Minibinder Mutations Against a HicB-like Antitoxin Protein

The target is a HicB-like antitoxin domain-containing protein from Planctomycetia, and the sequence shown may be one domain of it. The site spans a set of strands, their neighboring loops and one face of a helix.

Target sequence: MSIIEERKGEEVQPTSVEWTALSDLSNPPKFTYECRIYLLREDDGRYSAWLADLPGIASHGSTLNRAVENIKEAFIGALSVYQTRGSEVPWLARPEEKPTDALERWILVDA

Starting minibinder, 94 residues: SILGPFDSGPVFFIINEDNREPVLEFFKEVVDELKKLAPDLKEELEDLEKAYDELVDAVKNYGVSSWEANRAFARFLGKLQDVIEKYQESLARQ

This is the structural model for those sequences.
Amino acid sequence: MSIIEERKGEEVQPTSVEWTALSDLSNPPKFTYECRIYLLREDDGRYSAWLADLPGIASHGSTLNRAVENIKEAFIGALSVYQTRGSEVPWLARPEEKPTDALERWILVDA
Amino acid sequence: SILGPFDSGPVFFIINEDNREPVLEFFKEVVDELKKLAPDLKEELEDLEKAYDELVDAVKNYGVSSWEANRAFARFLGKLQDVIEKYQESLARQ
Repeated sequence: MSIIEERKGEEVQPTSVEWTALSDLSNPPKFTYECRIYLLREDDGRYSAWLADLPGIASHGSTLNRAVENIKEAFIGALSVYQTRGSEVPWLARPEEKPTDALERWILVDA
Repeated sequence: SILGPFDSGPVFFIINEDNREPVLEFFKEVVDELKKLAPDLKEELEDLEKAYDELVDAVKNYGVSSWEANRAFARFLGKLQDVIEKYQESLARQ
């Protein structure tokens, strides 16, 4: 995987495409997070899932429960990325607008 | 290979304002490579390309923090996983 630089209104800063494998989630949890998620059933019966309060974290599942479990793991992975980089987690001041047909759930994530 | 991140099973990605361009470029390269490696998966690759285009459009039209972009991202990741799984299955049968 190559590293790609990205600009954000200052001098050029290094950045990379980041990913987390399930096997890399090895640290013991320190905190419990309460996360608001949106879930939408797609035309093919699969669920799309994403966080309402933290952009850019999404997952999917063949059932509602699998999508919920997968978005928990995606959040843990994303939190690890932000913490490792020393970056502030960019929590939204207000949640994303919920699509009319989406379900809203509050979940607890130990991370 | 550009598919290396996927060798160990499911992966999770972040897309945000700081990395949107390199992330979308990376996924375009992944899609293009899958088209070369698994051309027999025509319908799956067409669905994947459409999902990629919808993600790009949602990010452009609504911003990377929008629900439109996040939903499109979820759909794209699902289609991507479908193609990668079928490609990996075809390799295992050889």

The binder meets this site mainly through an early loop and its third helix. Residues belong to the binder unless marked as the target's. Each variant is made from and compared with the working design, meaning the best so far. All structures and effects here are model predictions, untested by experiment.

Does Ile15→Leu + Asn70→Asp leave affinity intact? Loop residue Ile15 packs on target Gly56 and shares a backbone hydrogen bond with it. Asn70, in helix 3, touches target Trp50 and hydrogen-bonds to target Glu96 and the Gly56 backbone.

Result: No, predicted affinity actually increases greatly, and this becomes the working design. Both hydrogen bonds to target Gly56 persist, though Leu15 loses the packing. Asp70 puts a negative charge near target Glu96, so the contacts do not readily explain the gain.

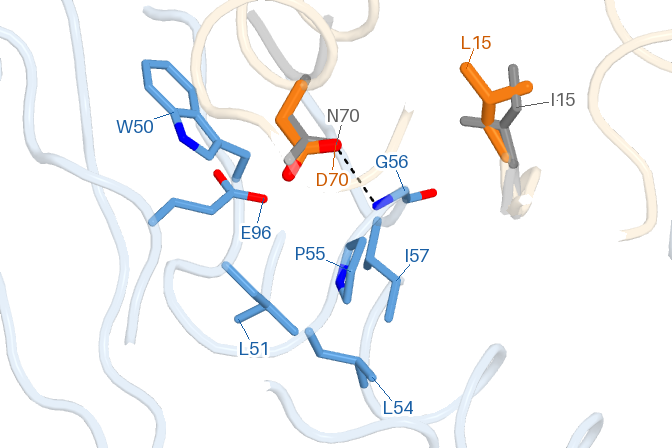
Asn70→Asp + Ile15→Leu, with old side chains gray, new ones orange, and target residues including Trp50, Gly56 and Glu96 blue. In every panel, a dashed line is a polar contact in that particular model; the text follows the consensus of the predictions, so the two can differ.

What's the binding verdict on Phe12→His + Phe26→Gly? Loop residue Phe12 lies against target Gly77 and Val81, while Phe26, in helix 1, touches target Met1.

Result: Indifferent, with no real change predicted. The binder shifts, His12 meets target Glu73 and Ala74, and Gly26 makes no lasting contact. Another ring may serve adequately at position 12.

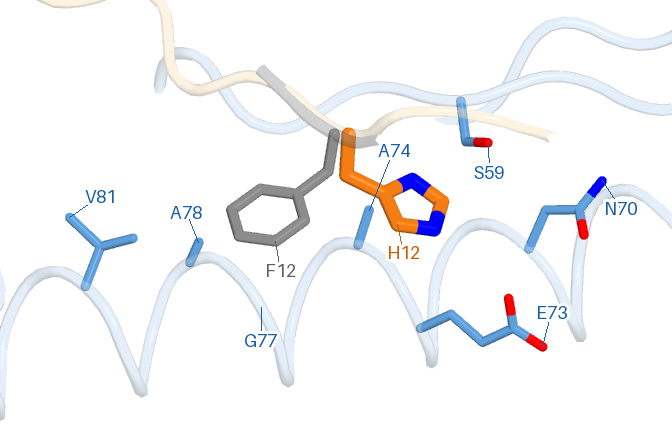
Phe12→His beside target Glu73, Ala74, Gly77 and Val81.

What do you predict for target engagement after Ser66→Met + Ala74→Ser? Loop residue Ser66 grazes target Glu96, and Ala74, in helix 3, rests on target Ser48.

Result: Weaker engagement is expected. Met66 reaches target Leu92 and Glu96, and Ser74 hydrogen-bonds to target Ser48 and nearby backbone. These additions may not repay the cost of burying a hydroxyl or the packing lost elsewhere.

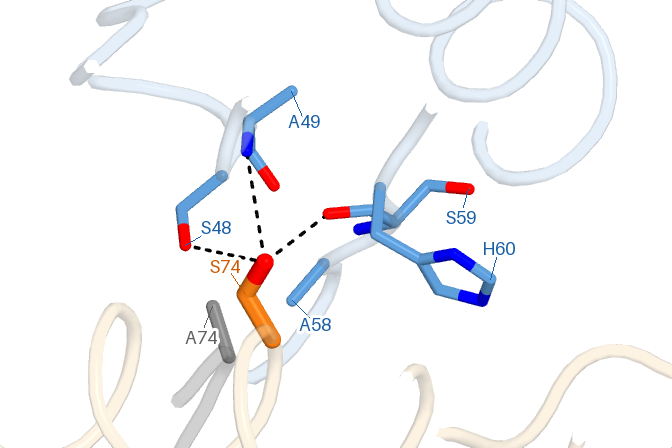
Ala74→Ser beside target Ser48, Ala49 and Ser59.

Does affinity survive Phe12→Val + Trp67→Ile? Phe12 contacts target Gly77 and Val81, while Trp67, in helix 3, lies on target Glu97 and Pro99.

Result: No, predicted affinity drops sharply. In a shifted pose, Val12 contacts target Ala74 and the Ile3 backbone, and Ile67 meets target Trp50. Smaller branched side chains probably cannot replace one or both broad rings.

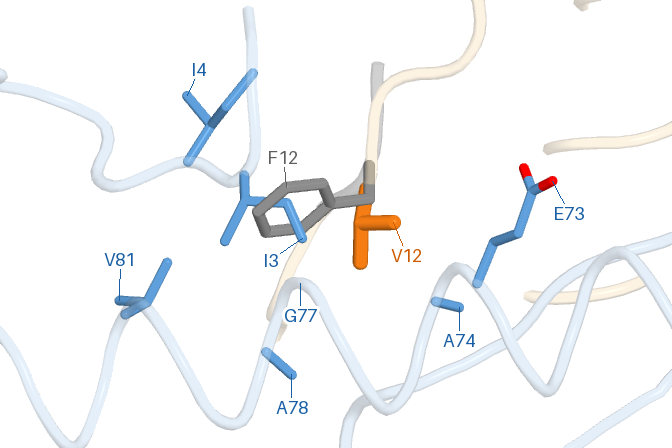
Phe12→Val with target Ile3, Ala74, Gly77 and Val81.

What's the verdict on Val64→Asn + Trp67→His? Loop residue Val64 brushes target Pro55, and Trp67 covers target Glu97 and Pro99.

Result: Unfavorable, with weaker binding predicted. His67 hydrogen-bonds to target Trp50, and the repositioned binder gains contacts with target Arg94 but loses others with target Tyr82 and Ala58. Tryptophan's bulk may support the better arrangement, though its effect is not isolated.

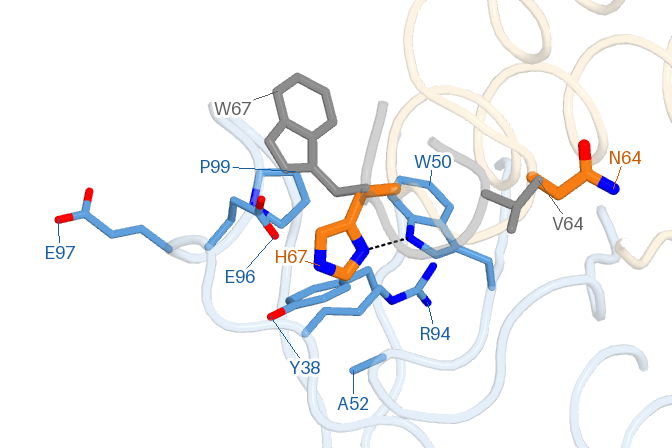
Trp67→His + Val64→Asn with target Tyr38, Trp50, Arg94 and Pro99.

How should Phe13→Leu + Arg71→Gln affect engagement? Loop residue Phe13 skims target Ile3 and Gly56. Arg71, in helix 3, lies across target Leu40 and Trp50 and forms a salt bridge with target Glu42.

Result: Engagement is predicted to weaken. The pose moves, Leu13 hardly touches the target, and Gln71 keeps the packing without the salt bridge. The missing charge is a plausible cause.

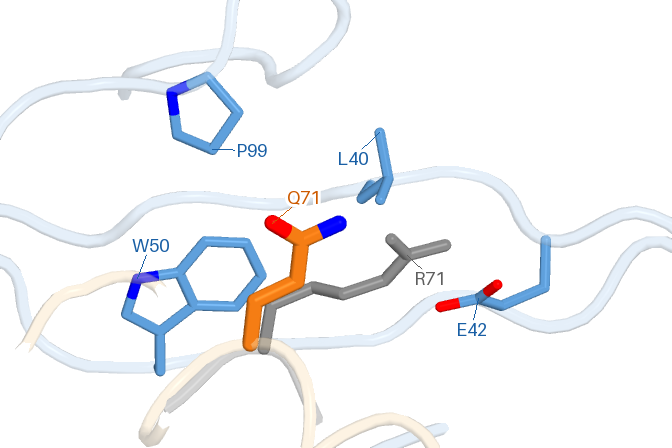
Arg71→Gln beside target Leu40, Glu42 and Trp50.

Does Ile14→Val + Ser66→Ala preserve affinity? Loop residue Ile14 nestles against target Ala78, Val81 and Tyr82, while Ser66 only just reaches target Glu96.

Result: Yes, predicted affinity is intact, and the working design stays. Both replacements keep the same partners, suggesting that this hydrophobic patch on the target helix accepts a slightly smaller nonpolar residue.

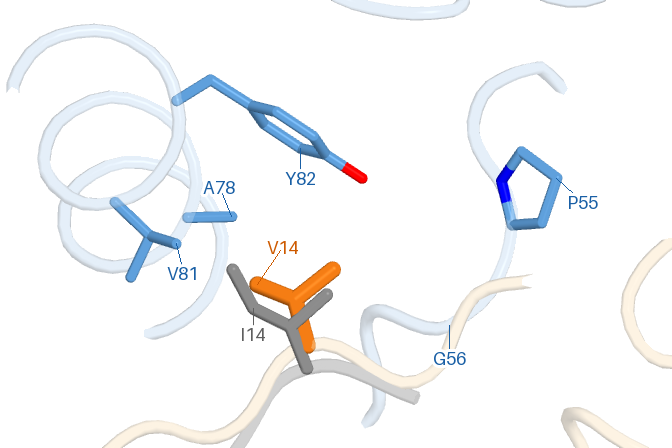
Ile14→Val against target Ala78, Val81 and Tyr82.

What's the binding verdict on Val23→Leu + Phe73→Gln? Val23, in helix 1, has no consistent target contact, and Phe73, in helix 3, covers target Gly56 and Ala58.

Result: Favorable, with stronger binding predicted, so both mutations join the working design. Gln73 keeps contact with target Ala58 and hydrogen-bonds to the target Gly56 backbone. That bond may help, but Leu23, still without a steady partner, could act indirectly.

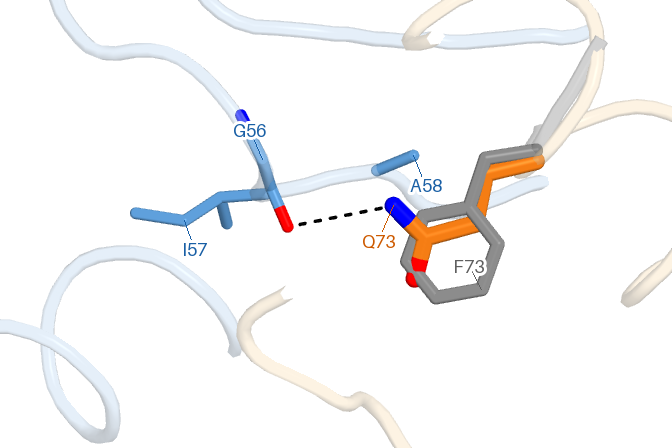
Phe73→Gln near target Gly56, Ile57 and Ala58, with the old binder laid onto the new pose.

What do you predict for engagement after Glu29→Met + Gly78→Ile? Glu29, in helix 1, has no steady target partner, and Gly78, in helix 3, grazes target Arg46 and His60.

Result: No real change is expected. Met29 remains unengaged, and Ile78 packs on target His60 in a shifted pose. Lys79 loses its salt bridge to target Asp44, perhaps cancelling any benefit.

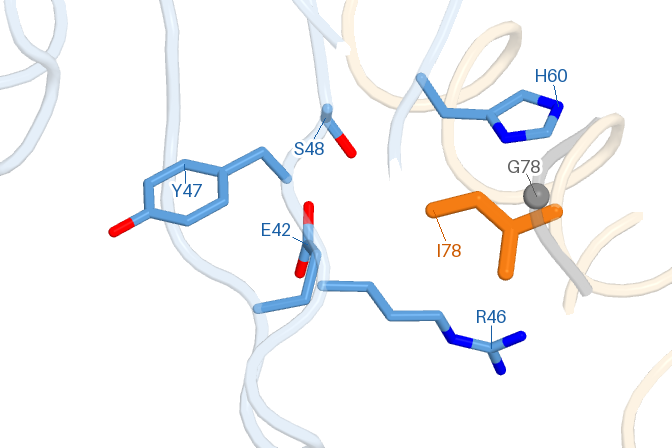
Gly78→Ile beside target Arg46 and His60.

Does Leu15→Asp + Gln81→Asn leave affinity intact? Leu15 pairs its backbone with that of target Gly56, and Gln81, in helix 3, leans on target His60.

Result: No, computed affinity falls steeply. Asn81 retains its partner, but the binder shifts and Asp15 trades the backbone bond for a salt bridge with target Arg85. A charge here may draw the loop out of place.

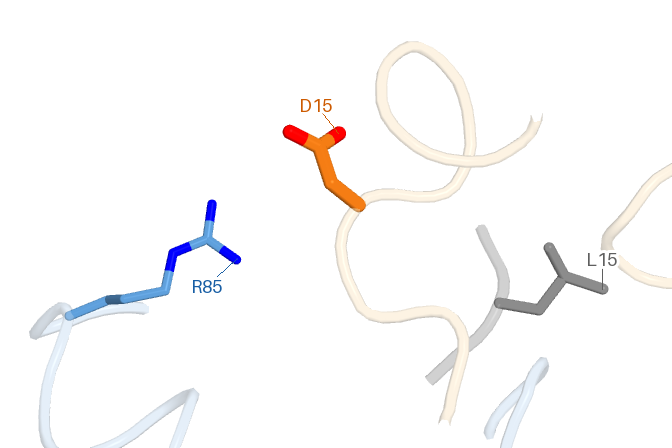
Leu15→Asp with target Arg85, the old binder overlaid on the new pose.

What's the verdict on Ile14→Thr + Arg71→Met? Ile14 contacts target Ala78, Val81 and Tyr82, while Arg71 spans target Leu40 and Trp50 and pairs with target Glu42.

Result: Unfavorable, with much weaker binding predicted. The pose changes, Thr14 loses target Val81, and Met71 keeps its packing but cannot form the salt bridge. Polarity in the hydrophobic patch and the lost charge could both contribute.

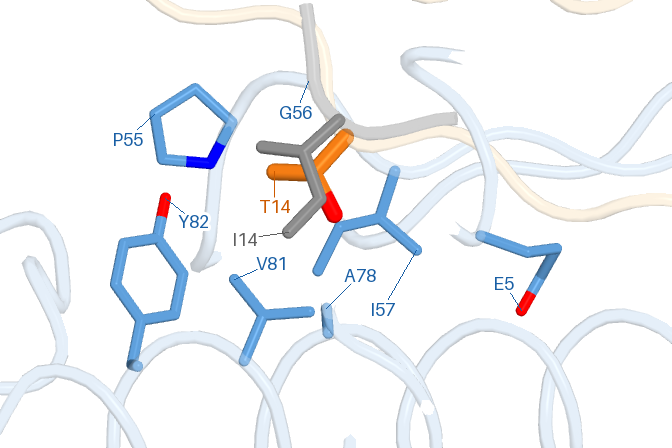
Ile14→Thr against target Ala78, Val81 and Tyr82.

How should Val11→Pro + Asp70→Asn affect engagement? Loop residue Val11 brushes target Ser2. Asp70 touches target Trp50, hydrogen-bonds to the target Gly56 backbone and sits near target Glu96.

Result: Far weaker engagement is predicted. Pro11 has no steady contact, and Asn70 keeps the packing and hydrogen bond, but Gln73 loses its bond to target Gly56. Together with the first variant, this suggests that aspartate suits position 70 despite the nearby like charge.

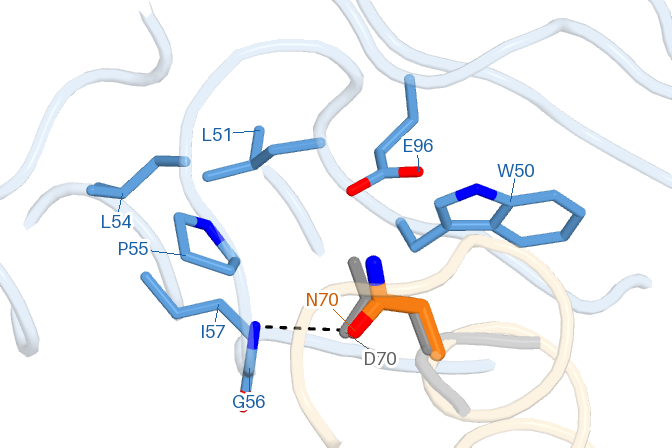
Asp70→Asn beside target Trp50, Gly56 and Glu96.

Does affinity survive Phe12→Trp + Leu15→Met? Phe12 now contacts target Ser2, Ala74, Gly77 and Ala78, and Leu15 makes its backbone bond to target Gly56.

Result: Yes, modelled affinity holds. Trp12 covers the same helix face, adding target Val81 and losing target Ser2, while Met15 keeps the backbone bond. Both substitutions seem to preserve the necessary chemistry.

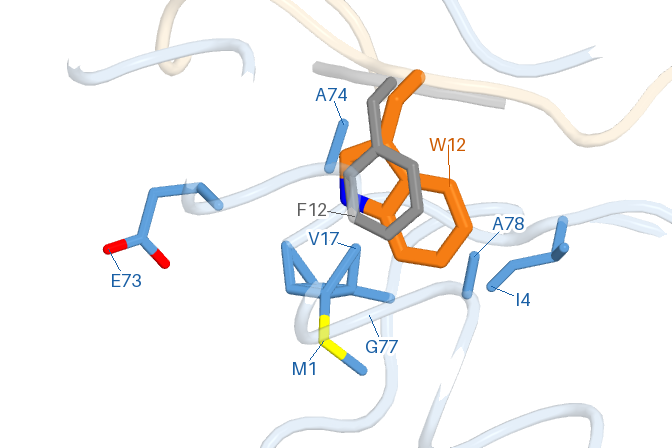
Phe12→Trp with target Ala74, Gly77 and Ala78.

What's the binding verdict on Arg75→Ser + Leu77→Asn, both in helix 3? Arg75 forms salt bridges with target Glu42 and Asp43, and Leu77 lightly touches target Ala58 and His60.

Result: Unfavorable, with weaker binding expected. Both new residues merely graze the target. Losing the salt bridges is a likely reason, although asparagine may also destabilize the helix.

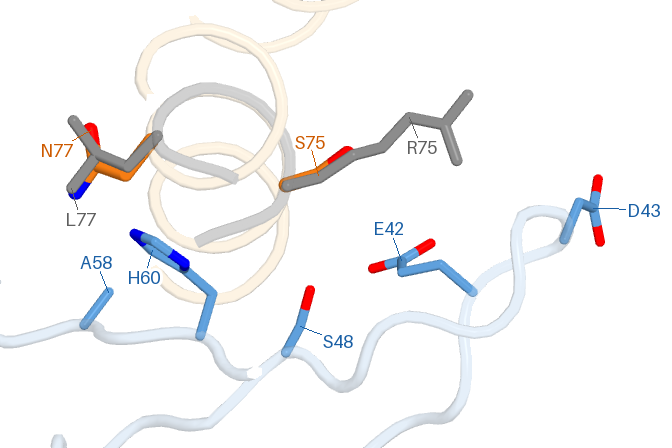
Arg75→Ser + Leu77→Asn with target Glu42, Asp43, Ala58 and His60.

What do you predict for engagement after Val11→Pro + Gly78→Ser? Val11 skims target Ser2, and Gly78 scarcely meets target Arg46 and His60.

Result: Essentially no change is predicted. Pro11 is again unengaged. In a shifted pose, Ser78 touches target His60 and makes a backbone hydrogen bond to target Arg46. Gln73 again loses its bond to target Gly56, so that loss alone seems unlikely to explain the earlier drop with Asn70.

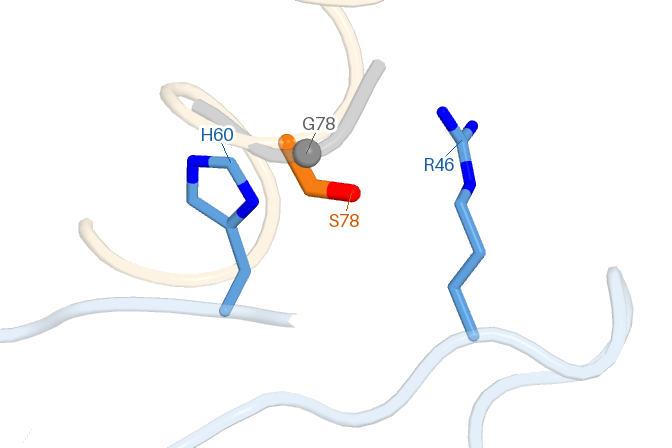
Gly78→Ser beside target Arg46 and His60.

Does Val11→Pro + Gln73→Phe preserve affinity? Val11 brushes target Ser2, while Gln73 touches target Ala58 and hydrogen-bonds to the target Gly56 backbone.

Result: Yes, predicted affinity is intact. Pro11 makes no lasting contact, and Phe73 packs on target Gly56 and Ala58, apparently standing in for the hydrogen bond. Proline is tolerated once more, which points to Asp70→Asn as the harmful half of that earlier pair.

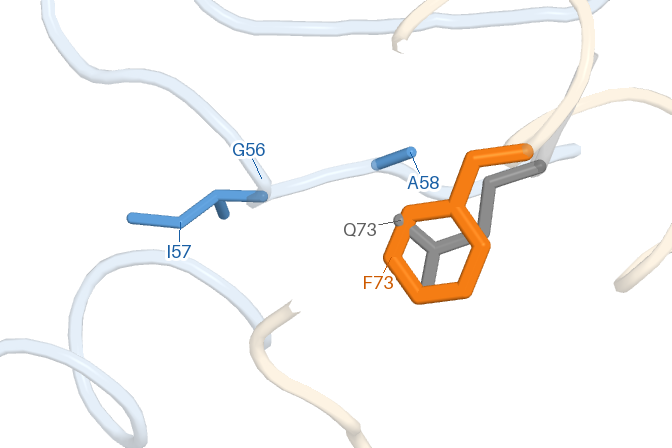
Gln73→Phe near target Gly56, Ile57 and Ala58.

What's the verdict on Asp70→Gln + Gln73→Leu? Both existing residues hydrogen-bond to the target Gly56 backbone, and they rest on target Trp50 and Ala58, respectively.

Result: Unfavorable, with much weaker binding predicted. That packing remains and Gln70 adds target Pro55, but both hydrogen bonds vanish and the binder shifts. The longer, neutral glutamine may fit poorly at position 70, though Leu73 could share the blame.

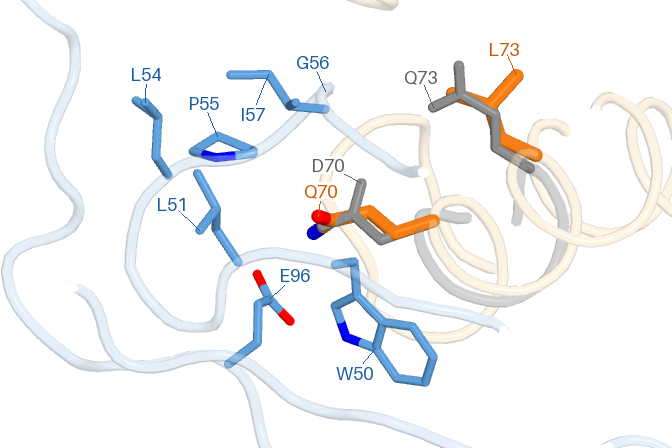
Asp70→Gln + Gln73→Leu with target Trp50, Pro55 and Gly56.

The best design overall carries Ile15→Leu + Val23→Leu + Asn70→Asp + Phe73→Gln. It is predicted to bind far better than the start, and its interface is modelled with confidence.

Final sequence: SILGPFDSGPVFFILNEDNREPLLEFFKEVVDELKKLAPDLKEELEDLEKAYDELVDAVKNYGVSSWEADRAQARFLGKLQDVIEKYQESLARQ

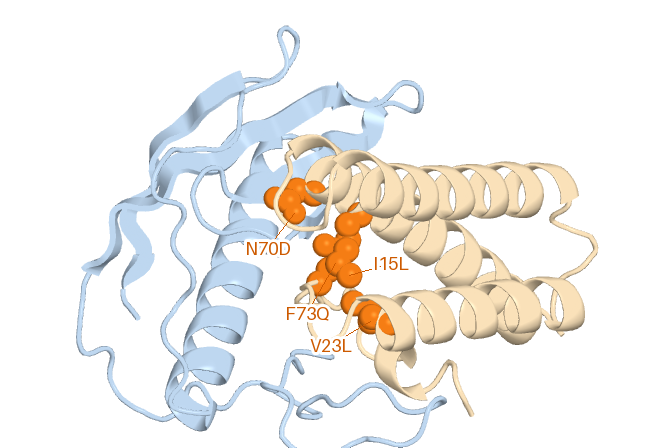
The final complex, with the target pale blue, the binder pale orange and side chains that differ from the start as orange spheres.

Because mutations come in pairs, preferences at single positions are inferences. In the binder's early loop, the predictions favor a ring at position 12 and a nonpolar isoleucine or valine at 14, both against the target helix. Leucine or methionine at 15 preserves the backbone bond to target Gly56.

Along helix 3, they favor tryptophan at 67 against target Glu97 and Pro99, aspartate at 70 beside target Trp50 and Gly56, glutamine or phenylalanine at 73, and alanine at 74. Arginines at 71 and 75 complement the acidic patch at target Glu42 and Asp43. Lys79 and Asp82 add salt bridges to target Asp44 and Arg46, though neither is varied, and positions 11 and 78 appear tolerant.

The predictions argue against valine at 12, a polar residue at 14, a negative charge at 15, a smaller residue at 67, a neutral amide at 70, and removal of either arginine. Extra contacts alone do not guarantee stronger predicted binding.